Antibody Fv variants against a Flavobacteriaceae PadR domain protein

The target is the transcription regulator PadR N-terminal domain-containing protein from Flavobacteriaceae.

Target sequence: MSYYGITIQQLKILSLIETDEKYGYQILKELDDQILLGSLYNSLKSLERKGFVKSRWGDEINQAGRRKYYRITAEGQNCFDTLKGEMLTNFGLTSI

Starting Fv, numbered sequentially along each chain: VH: QVQLQESGPGLVKPSQTLSLTCSFSGFPYSVAYETAGWIRQPSGKGLEWLAYINPKNKKSYNPSLKSRLTISKDTSKNQVSLKITSVTAADTAVYFCARVRAKSFDYWGQGTLVTVSS VL: DIQMTQSTSSLSASVGDRVTITCRASQRIDGKLAWYQQKPGKAVKLLIYYADILLSGVPSRFSGSGSGTDYTLTISSLQQEDFATYFCQQSWGRPVTFGQGTKLEIK

Co-folded model of the target and the binder:
């Protein structure tokens, strides 16, 4: 298995944002509230430090409701594709 | 080497159904786990998105063509297909398949020209 | 539908030039914009997504910027292989839509 220094939770986070960017609370809800909000933001910060995720502030008109969106980078996509492919191969789930 | 390859009939008569196939090769996992899309380009014109199909087999179509389009996967052949019914000369174009990531098309096929002519 | 406008259809430049290609959306698209390179007889190549994220393997002379409705692709020092047609694409709304293209030609 290729090593990227990310956890299974971080891999799940990458899987959620590889289709479209999401803000933190949206990611928390899609993880079914299985982790604390602080733990989620620590995981996102770690992914951002590794260069797998970038963040931006959204363009919401309501300043009190502005959201910080997390998006997958090219390196994050490479990491996700590699680890997903290896996991699928290890469980015999790849097509011929 | 990651590769997408379109296959199509080249020439189709008006009112017939256009069938296109896209073969995936060199990807780390099956097309069953990929989101794929189709885009077309009429000669000298811009690109027009046609359809997506995701790993959960959820299909999305361009609303202007939705009634005539069907996208599907054949995971046993590692292929994605597109059908367009009731074709006219307006459907003459180069047809591309592509892999979708972050709602962008990160790998494209070379394209296949389809001409609709009697 | 969200219309994407590339106001310049053709642009002439020399090797070594800094080139800027613009794209305007008919409404705010919140940075959900990609840039593509198309050459005759070759597969279309994704350069940039989310307005400013460079795809792996794309030369660093390419960069993207913009927000709201106005976006740019910049080539900092044009190379011989960069002569091509460039398209923007928005992914904010359905259907996803493309600009008409800007053909970059050798002067």
């Amino acid at each position: 298995m290729s090593y990227y220094g990310i956890t299974i939770q971080q891999l799940k986070i990458l899987s959620l944002i590889e289709t479209d960017e999401k803000y933190g609370y949206q990611i928390l809800k899609e993880l079914d509230d299985q982790i604390l909000l602080g733990s989620l933001y620590n995981s996102l910060k770690s992914l951002e430090r590794k260069g797998f995720v970038k963040s931006r502030w959204g363009d919401e008109i309501n300043q009190a409701g502005r959201r910080k969106y997390y998006r997958i980078t090219a390196e994050g996509q490479n990491c996700f594709d590699t680890l997903k492919g290896e996991m699928l191969t290890n469980f015999g789930l790849t097509s011929i | 080497q990651v590769q997408l390859q379109e296959s199509g009939p080249g020439l189709v008569k008006p009112s017939q159904t256009l069938s296109l196939t896209c073969s995936f090769s060199g990807f780390p996992y099956s097309v069953a786990y990929e989101t794929a899309g189709w885009i077309r380009q009429p000669s000298g014109k811009g690109l027009e998105w046609l359809a997506y199909i995701n790993p959960k087999n959820k299909k999305s179509y361009n609303p202007s063509l939705k009634s005539r389009l069907t996208i599907s996967k054949d995971t046993s052949k590692n292929q994605v297909s597109l059908k367009i019914t009731s074709v006219t000369a307006a459907d003459t174009a180069v047809y591309f398949c592509a892999r979708v990531r972050a709602k962008s098309f990160d790998y494209w096929g070379q394209g296949t020209l389809v001409t609709v002519s009697s | 539908d969200i219309q994407m406008t590339q106001s310049t259809s053709s642009l002439s430049a020399s090797v070594g030039d800094r080139v800027t290609i613009t794209c305007r959306a008919s409404q705010r698209i919140d940075g959900k914009l990609a840039w593509y390179q198309q050459k005759p007889g070759k597969a279309v190549k994704l350069l940039i997504y989310y307005a400013d994220i460079l795809l792996s393997g794309v030369p660093s002379r390419f960069s993207g910027s913009g927000s709201g409705t106005d976006y740019t692709l910049t080539i900092s020092s044009l190379q011989q292989e960069d002569f091509a047609t460039y398209f923007c694409q928005q992914s904010w709304g359905r259907p996803v839509t493309f600009g008409q293209g800007t053909k970059l030609e050798i002067k």

Every structure and every effect on binding described here comes from computation, not measurement.

1. The change to the starting design is proline in place of heavy-chain Ser30, a CDR-H1 residue that rests against target Ser95. The proline variant is predicted to bind the target better, and it becomes the baseline. Pro30 lies against target Thr94 instead. Proline restricts the backbone, so it may steady the loop while offering a small nonpolar surface to the threonine.

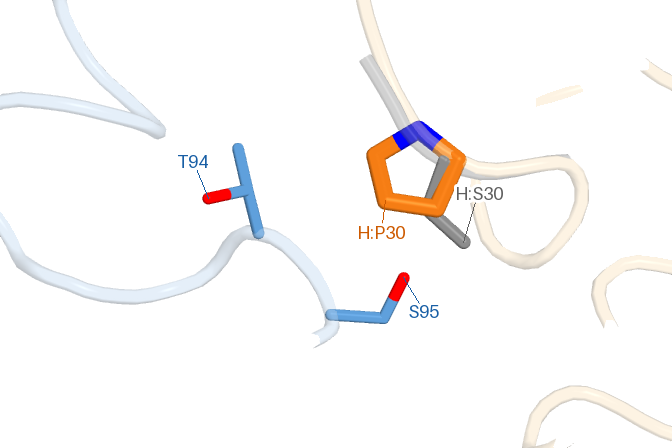
Proline (orange) in place of heavy-chain Ser30 (gray), with target Thr94 and Ser95 in blue. Each close-up shows one of several predicted models, with close polar atoms joined by dashes; some don't hold up in repeat predictions, and the text doesn't count them.

2. Leucine goes in place of light-chain Ile53, which sits in CDR-H3's partner chain at CDR-L2 and touches target Arg71. With leucine present, the binder's hold is expected to tighten greatly, and the change is carried forward. Leu53 reaches both Lys54 and Arg71 on the target's strands. Elsewhere, heavy-chain Pro28 meets target Asp81 and the light-chain Gly68 backbone bonds to target Asp59, while light-chain Lys32 leaves target Glu21. Leucine branches farther from the backbone than isoleucine, which may suit the hydrocarbon stems of the two basic residues.

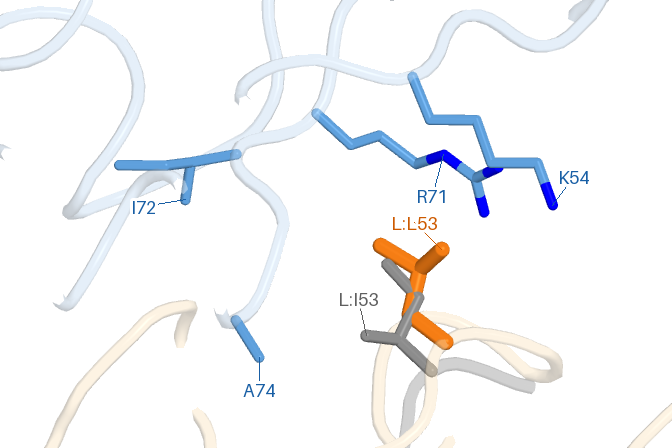
Leucine in place of light-chain Ile53, with target Lys54, Arg71, Ile72 and Ala74.

3. This variant has alanine in place of light-chain Tyr49, a framework residue that hydrogen-bonds to target Gln77 and the backbone of target Ile72 and Ala74. In the model it looks like a far worse binder than the baseline, so tyrosine stays. Ala49 makes no lasting contact. Heavy-chain Ala102 also loses its backbone bond with target Glu18, and light-chain Asp30 its salt bridge with target Arg56, suggesting that the tyrosine helps seat both chains.

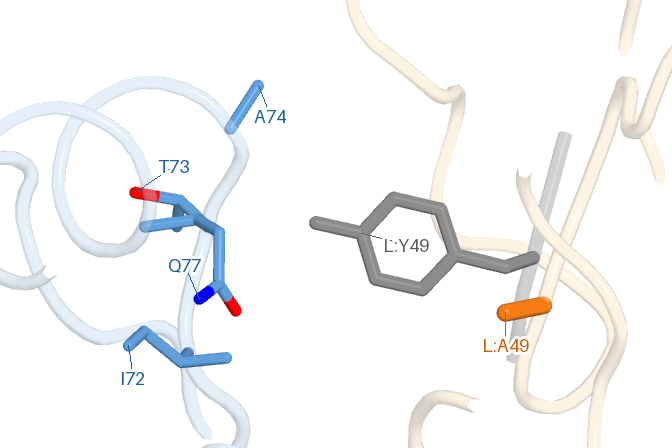
Alanine in place of light-chain Tyr49, with target Ile72, Thr73, Ala74 and Gln77.

4. Histidine goes in place of light-chain Asp30 in CDR-L1, which forms a salt bridge with target Arg56 but lies near the target's acidic Glu21, Asp59 and Glu60. If this change were made, predicted binding would be about the same, and the baseline keeps aspartate. His30 retains a backbone bond to Arg56 and hydrogen-bonds to Asp59. Relief from charge repulsion may offset the lost salt bridge.

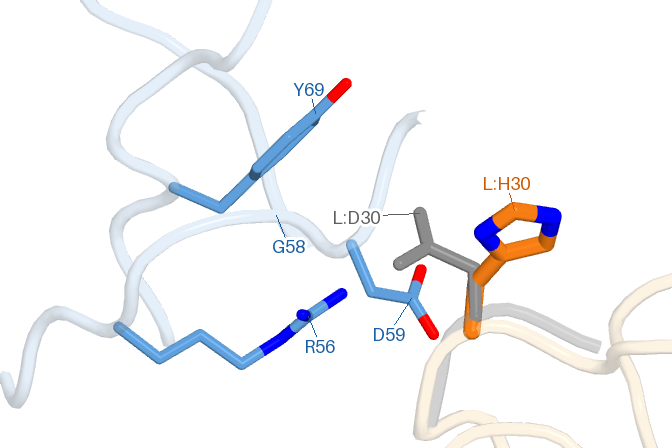
Histidine in place of light-chain Asp30, with target Arg56, Gly58 and Asp59.

5. The change is valine in place of light-chain Leu53, which lies against target Lys54 and Arg71. Were the binder to take it on, the computed result would be a large loss of binding, so leucine remains. The complex cannot be modelled reliably, leaving no contacts to interpret. Valine may be too short, and branched too near the backbone, to span the two target side chains.

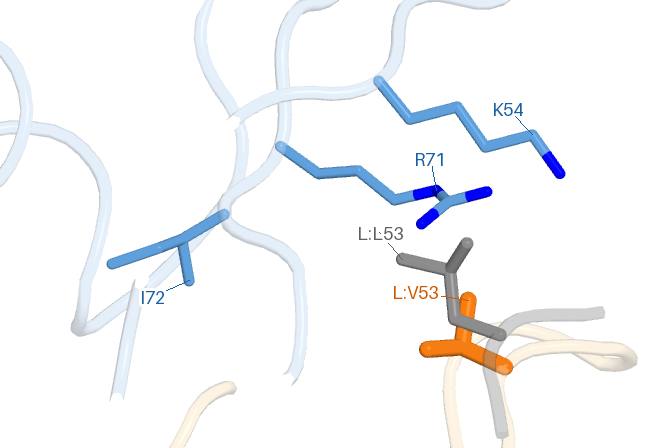
Valine in place of light-chain Leu53, with target Lys54, Arg71 and Ile72.

6. Threonine goes in place of light-chain Leu53, the same partner of target Lys54 and Arg71. The predicted bottom line is much poorer binding, and the baseline stands. Thr53 only grazes those residues. Light-chain Tyr49 loses its bond to target Ile72, although the heavy chain gains contacts with target Lys84 and Gln77. Isoleucine, valine and threonine all branch at the beta carbon and all trail leucine, which points to shape as the likely cause.

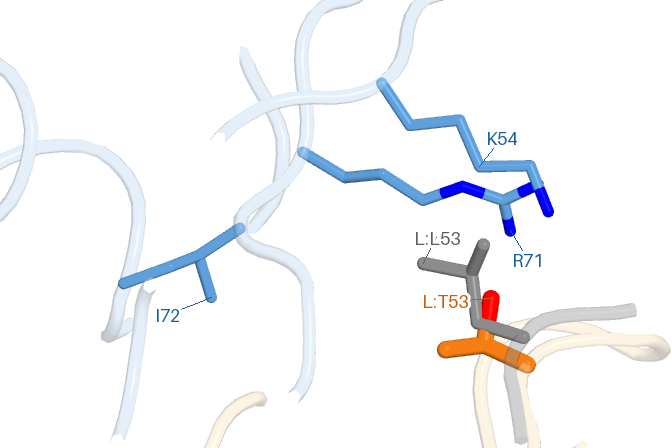
Threonine in place of light-chain Leu53, with target Lys54, Arg71 and Ile72.

7. This variant combines arginine in place of heavy-chain Lys103 with glutamine in place of light-chain Leu55. The CDR-H3 lysine forms a salt bridge with target Asp20, and the CDR-L2 leucine brushes target Ala74 and Gln77. The variant is predicted to bind better, and both changes join the baseline. Arg103 keeps the salt bridge, Gln55 just reaches Ala74, and light-chain Lys32 trades its bridge to target Asp20 for contact with target Glu21. Arginine's broad charged group may suit Asp20, and glutamine may suit a largely exposed site, but neither can be credited alone.

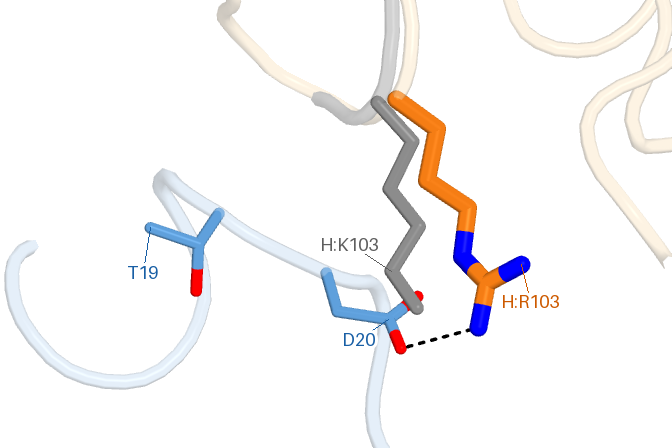
Arginine in place of heavy-chain Lys103, with target Thr19 and Asp20.

8. Asparagine goes in place of light-chain Gly93, a CDR-L3 residue with no consistent target contact. The modelled variant looks neither better nor worse than the baseline and is not carried forward. Asn93 also stays clear of the target, which probably explains the tolerance.

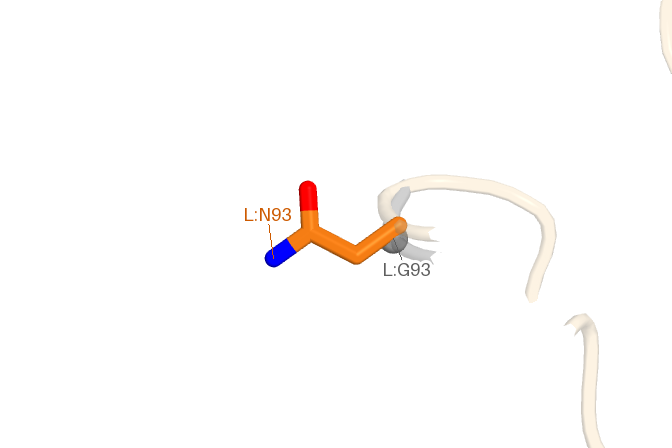
Asparagine in place of light-chain Gly93, with no target residue near enough to show.

9. The change is tyrosine in place of heavy-chain Pro30, which rests on target Thr94. If it were made, binding would be expected to weaken, so proline stays. Tyr30 finds no stable partner on the target. The larger ring apparently offers nothing to replace proline's contact or its restraint on the loop.

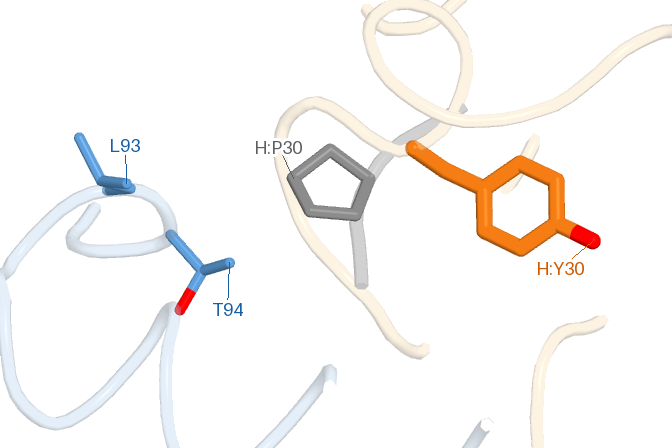
Tyrosine in place of heavy-chain Pro30, with target Leu93 and Thr94.

10. Phenylalanine goes in place of heavy-chain Arg103, and lysine in place of light-chain Arg28 in CDR-L1. The arginines form salt bridges with target Asp20 and Asp59, respectively. Were the binder to take on both, the predicted result would be a large loss of binding, and neither is kept. Phe103 lies against target Thr19 and Asp20, Lys28 makes no lasting contact, and heavy-chain Ala102 loses its bond with target Glu18. Light-chain Lys32 regains a bridge to Asp20, but that probably cannot make up for losing charge pairs on separate target loops. Each change's share is unknown.

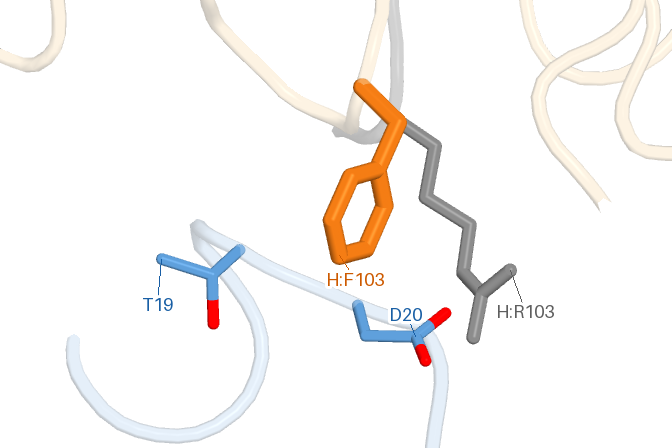
Phenylalanine in place of heavy-chain Arg103, with target Thr19 and Asp20.

11. This variant has arginine in place of light-chain Tyr49, which hydrogen-bonds to the backbone of target Ile72 and Ala74. The computed bottom line is poorer binding, so tyrosine is retained. Arg49 only skims target Ile72 and Gln77. Light-chain Tyr50 gains a bond to target Asp20, but heavy-chain Ala102 and Arg103 lose their links to target Glu18 and Asp20. As with alanine, the disturbance reaches CDR-H3, suggesting that a flexible donor cannot replace a hydroxyl held on a rigid ring.

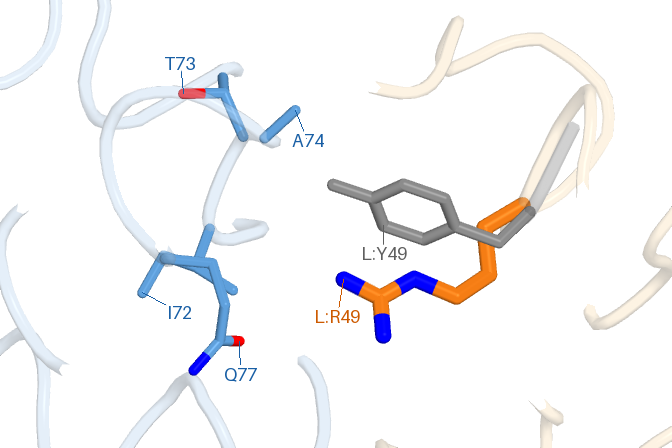
Arginine in place of light-chain Tyr49, with target Ile72, Thr73, Ala74 and Gln77.

12. The changes are phenylalanine in place of heavy-chain Tyr29 and glutamate in place of heavy-chain Arg103. The CDR-H1 tyrosine hydrogen-bonds to target Asp81 and lies along that helix at Lys84, Gly85 and Leu88, while the arginine pairs with target Asp20. The variant is predicted to bind far worse and is set aside. Phe29 keeps the helix contacts without the hydrogen bond. Glu103 bonds to the target backbone at Thr19 and Glu21, but loses the salt bridge and sits near Glu21's negative charge. Charge reversal beside this acidic loop is a plausible cause, though it is not isolated.

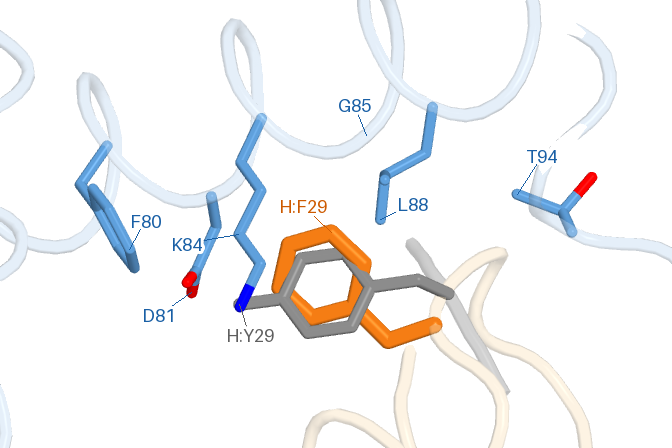
Phenylalanine in place of heavy-chain Tyr29, with target Asp81, Lys84, Gly85 and Leu88.

13. Serine goes in place of heavy-chain Tyr29, which covers target Asp81, Lys84, Gly85 and Leu88. With serine present, the binder's hold is expected to stay about the same, and the baseline keeps tyrosine. Ser29 makes only glancing contact with Lys84 and Leu88, while heavy-chain Tyr33 gains a backbone bond to target Lys84. The contacts do not fully explain why losing the ring costs so little. This tolerance hints that glutamate was the costlier change in variant 12.

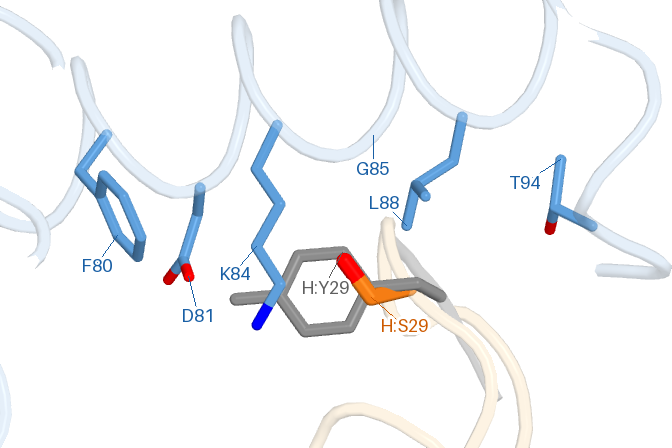
Serine in place of heavy-chain Tyr29, with target Asp81, Lys84, Gly85 and Leu88.

14. The change is glutamate in place of light-chain Tyr50, a CDR-L2 residue that touches target Glu21 and Arg71 and bonds to the Glu21 backbone. In the model this variant looks like a worse binder than the baseline, so tyrosine stays. Glu50 keeps the Arg71 contacts but loses the bond and packing at Glu21. Its charge now lies near target Asp20 and Glu21, which probably repel it.

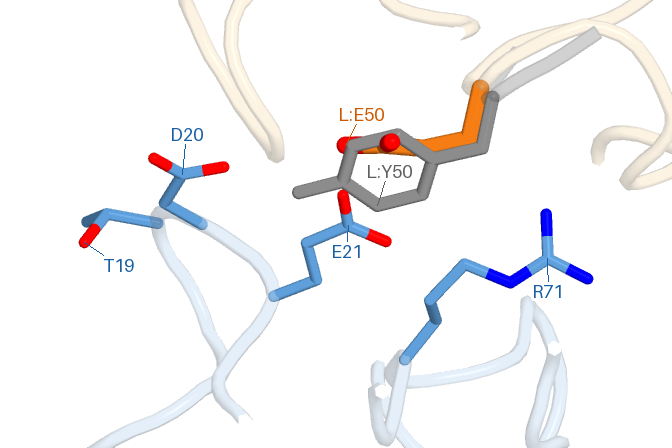
Glutamate in place of light-chain Tyr50, with target Asp20, Glu21 and Arg71.

15. Glutamate goes in place of heavy-chain Tyr33, a CDR-H1 residue lying against target Lys84 and Leu88. If this change were made, predicted binding would be compromised, and it is not kept. Glu33 touches both residues and adds a salt bridge with Lys84, so the contacts alone do not explain the result. That bridge may not repay the cost of replacing an aromatic ring with a charge beside leucine.

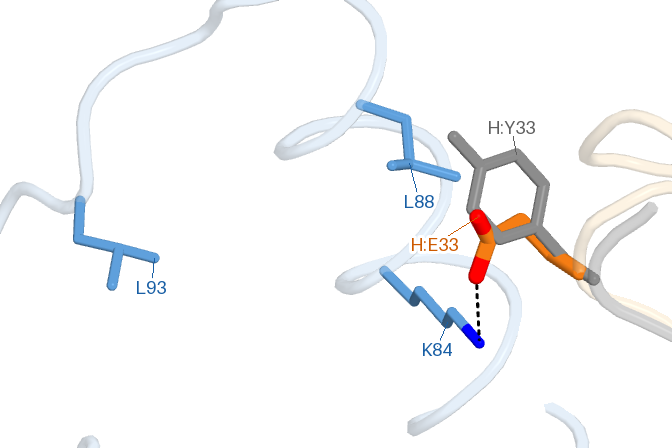
Glutamate in place of heavy-chain Tyr33, with target Lys84, Leu88 and Leu93.

16. This variant has asparagine in place of heavy-chain Ala102 and lysine in place of heavy-chain Arg103. The alanine shares a backbone hydrogen bond with target Glu18, and the arginine pairs with target Asp20. Were the binder to take on both, the expected result would be a loss of binding, so the baseline stands. Lys103 keeps the salt bridge, but Asn102 loses the backbone bond and only brushes the target around Glu18, Ile72 and Gln77. Heavy-chain Arg99 also loses its bridge to target Asp81. Asparagine's extra bulk may shift CDR-H3, though the lysine could contribute.

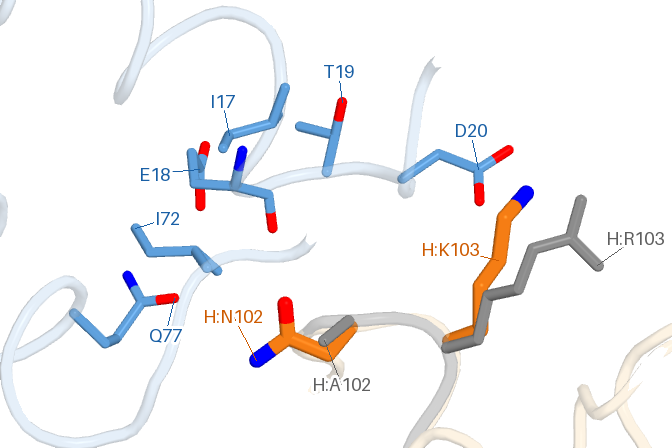
Asparagine and lysine in place of heavy-chain Ala102 and Arg103, with target Glu18, Thr19, Asp20 and Gln77.

17. Histidine goes in place of heavy-chain Pro30, which touches target Thr94, and tryptophan in place of light-chain Leu53, which touches target Lys54 and Arg71. The predicted bottom line is much poorer binding, and neither change is kept. No trustworthy arrangement of the complex emerges, so the new contacts are unknown. Tryptophan may be too bulky, losing proline may loosen CDR-H1, or both may apply.

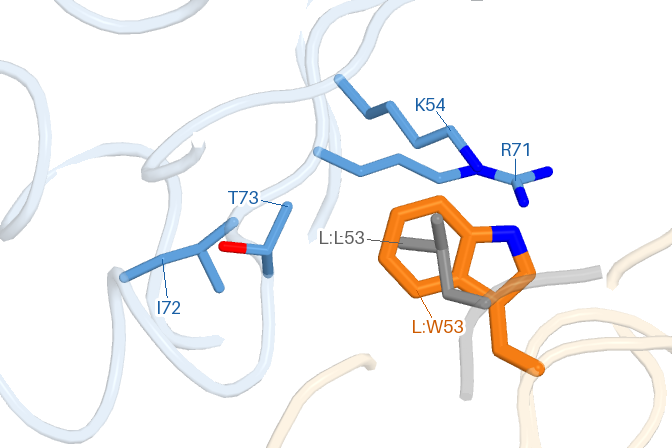
Tryptophan in place of light-chain Leu53, with target Lys54, Arg71, Ile72 and Thr73.

18. The changes are asparagine in place of heavy-chain Ala102, the backbone partner of target Glu18, and glutamate in place of light-chain Asp52, which pairs with target Arg71 from CDR-L2. The variant is predicted to bind worse, leaving the baseline unchanged. Glu52 keeps the salt bridge and also lies against Arg71, but light-chain Tyr50 loses its backbone bond to that residue. As in variant 16, Asn102 makes only faint contact and heavy-chain Arg99 parts from target Asp81. The repetition casts suspicion on asparagine without isolating it.

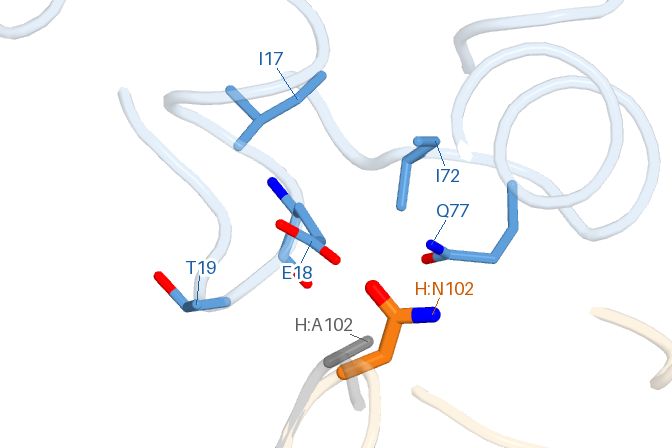
Asparagine in place of heavy-chain Ala102, with target Ile17, Glu18, Thr19, Ile72 and Gln77.

The best design overall is variant 7, which is predicted to bind far better than the start and has a confidently modelled interface. It carries heavy-chain Pro30 and Arg103 with light-chain Leu53 and Gln55.

Final sequence: VH: QVQLQESGPGLVKPSQTLSLTCSFSGFPYPVAYETAGWIRQPSGKGLEWLAYINPKNKKSYNPSLKSRLTISKDTSKNQVSLKITSVTAADTAVYFCARVRARSFDYWGQGTLVTVSS VL: DIQMTQSTSSLSASVGDRVTITCRASQRIDGKLAWYQQKPGKAVKLLIYYADLLQSGVPSRFSGSGSGTDYTLTISSLQQEDFATYFCQQSWGRPVTFGQGTKLEIK

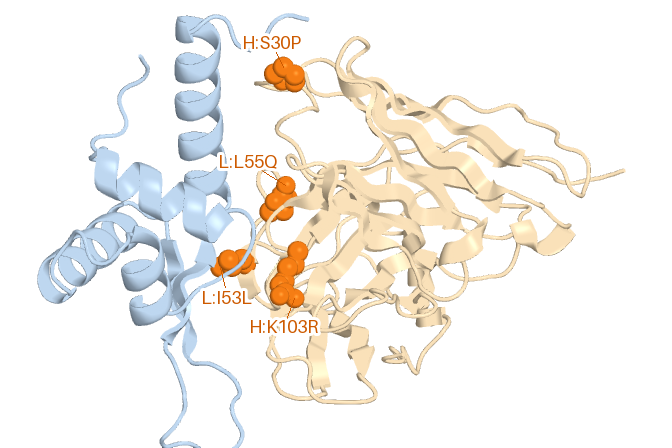
The whole final complex, with the target in pale blue, the binder in pale orange and side chains that differ from the start as orange spheres.

Along the target's strands, the predictions most clearly favor light-chain Leu53 against target Lys54 and Arg71, and light-chain Tyr49 bonded to the nearby backbone at target Ile72 and Ala74. They disfavor beta-branched residues at the first position, and alanine or arginine at the second.

At the target's acidic stretch from Glu18 to Glu21, they favor tyrosine over an acid at light-chain position 50. Paired changes also suggest a small residue at heavy-chain position 102, a positive one at heavy-chain position 103, and light-chain Arg28 facing target Asp59 on a separate loop.

Toward the target's C-terminal end, the predictions favor proline at heavy-chain position 30 and an aromatic ring over an acid at heavy-chain position 33. Heavy-chain Arg99 and Arg101 supply modelled salt bridges to target Asp81, though neither is varied. Heavy-chain position 29 and light-chain positions 30 and 93 tolerate the single changes tried and appear to leave the most freedom.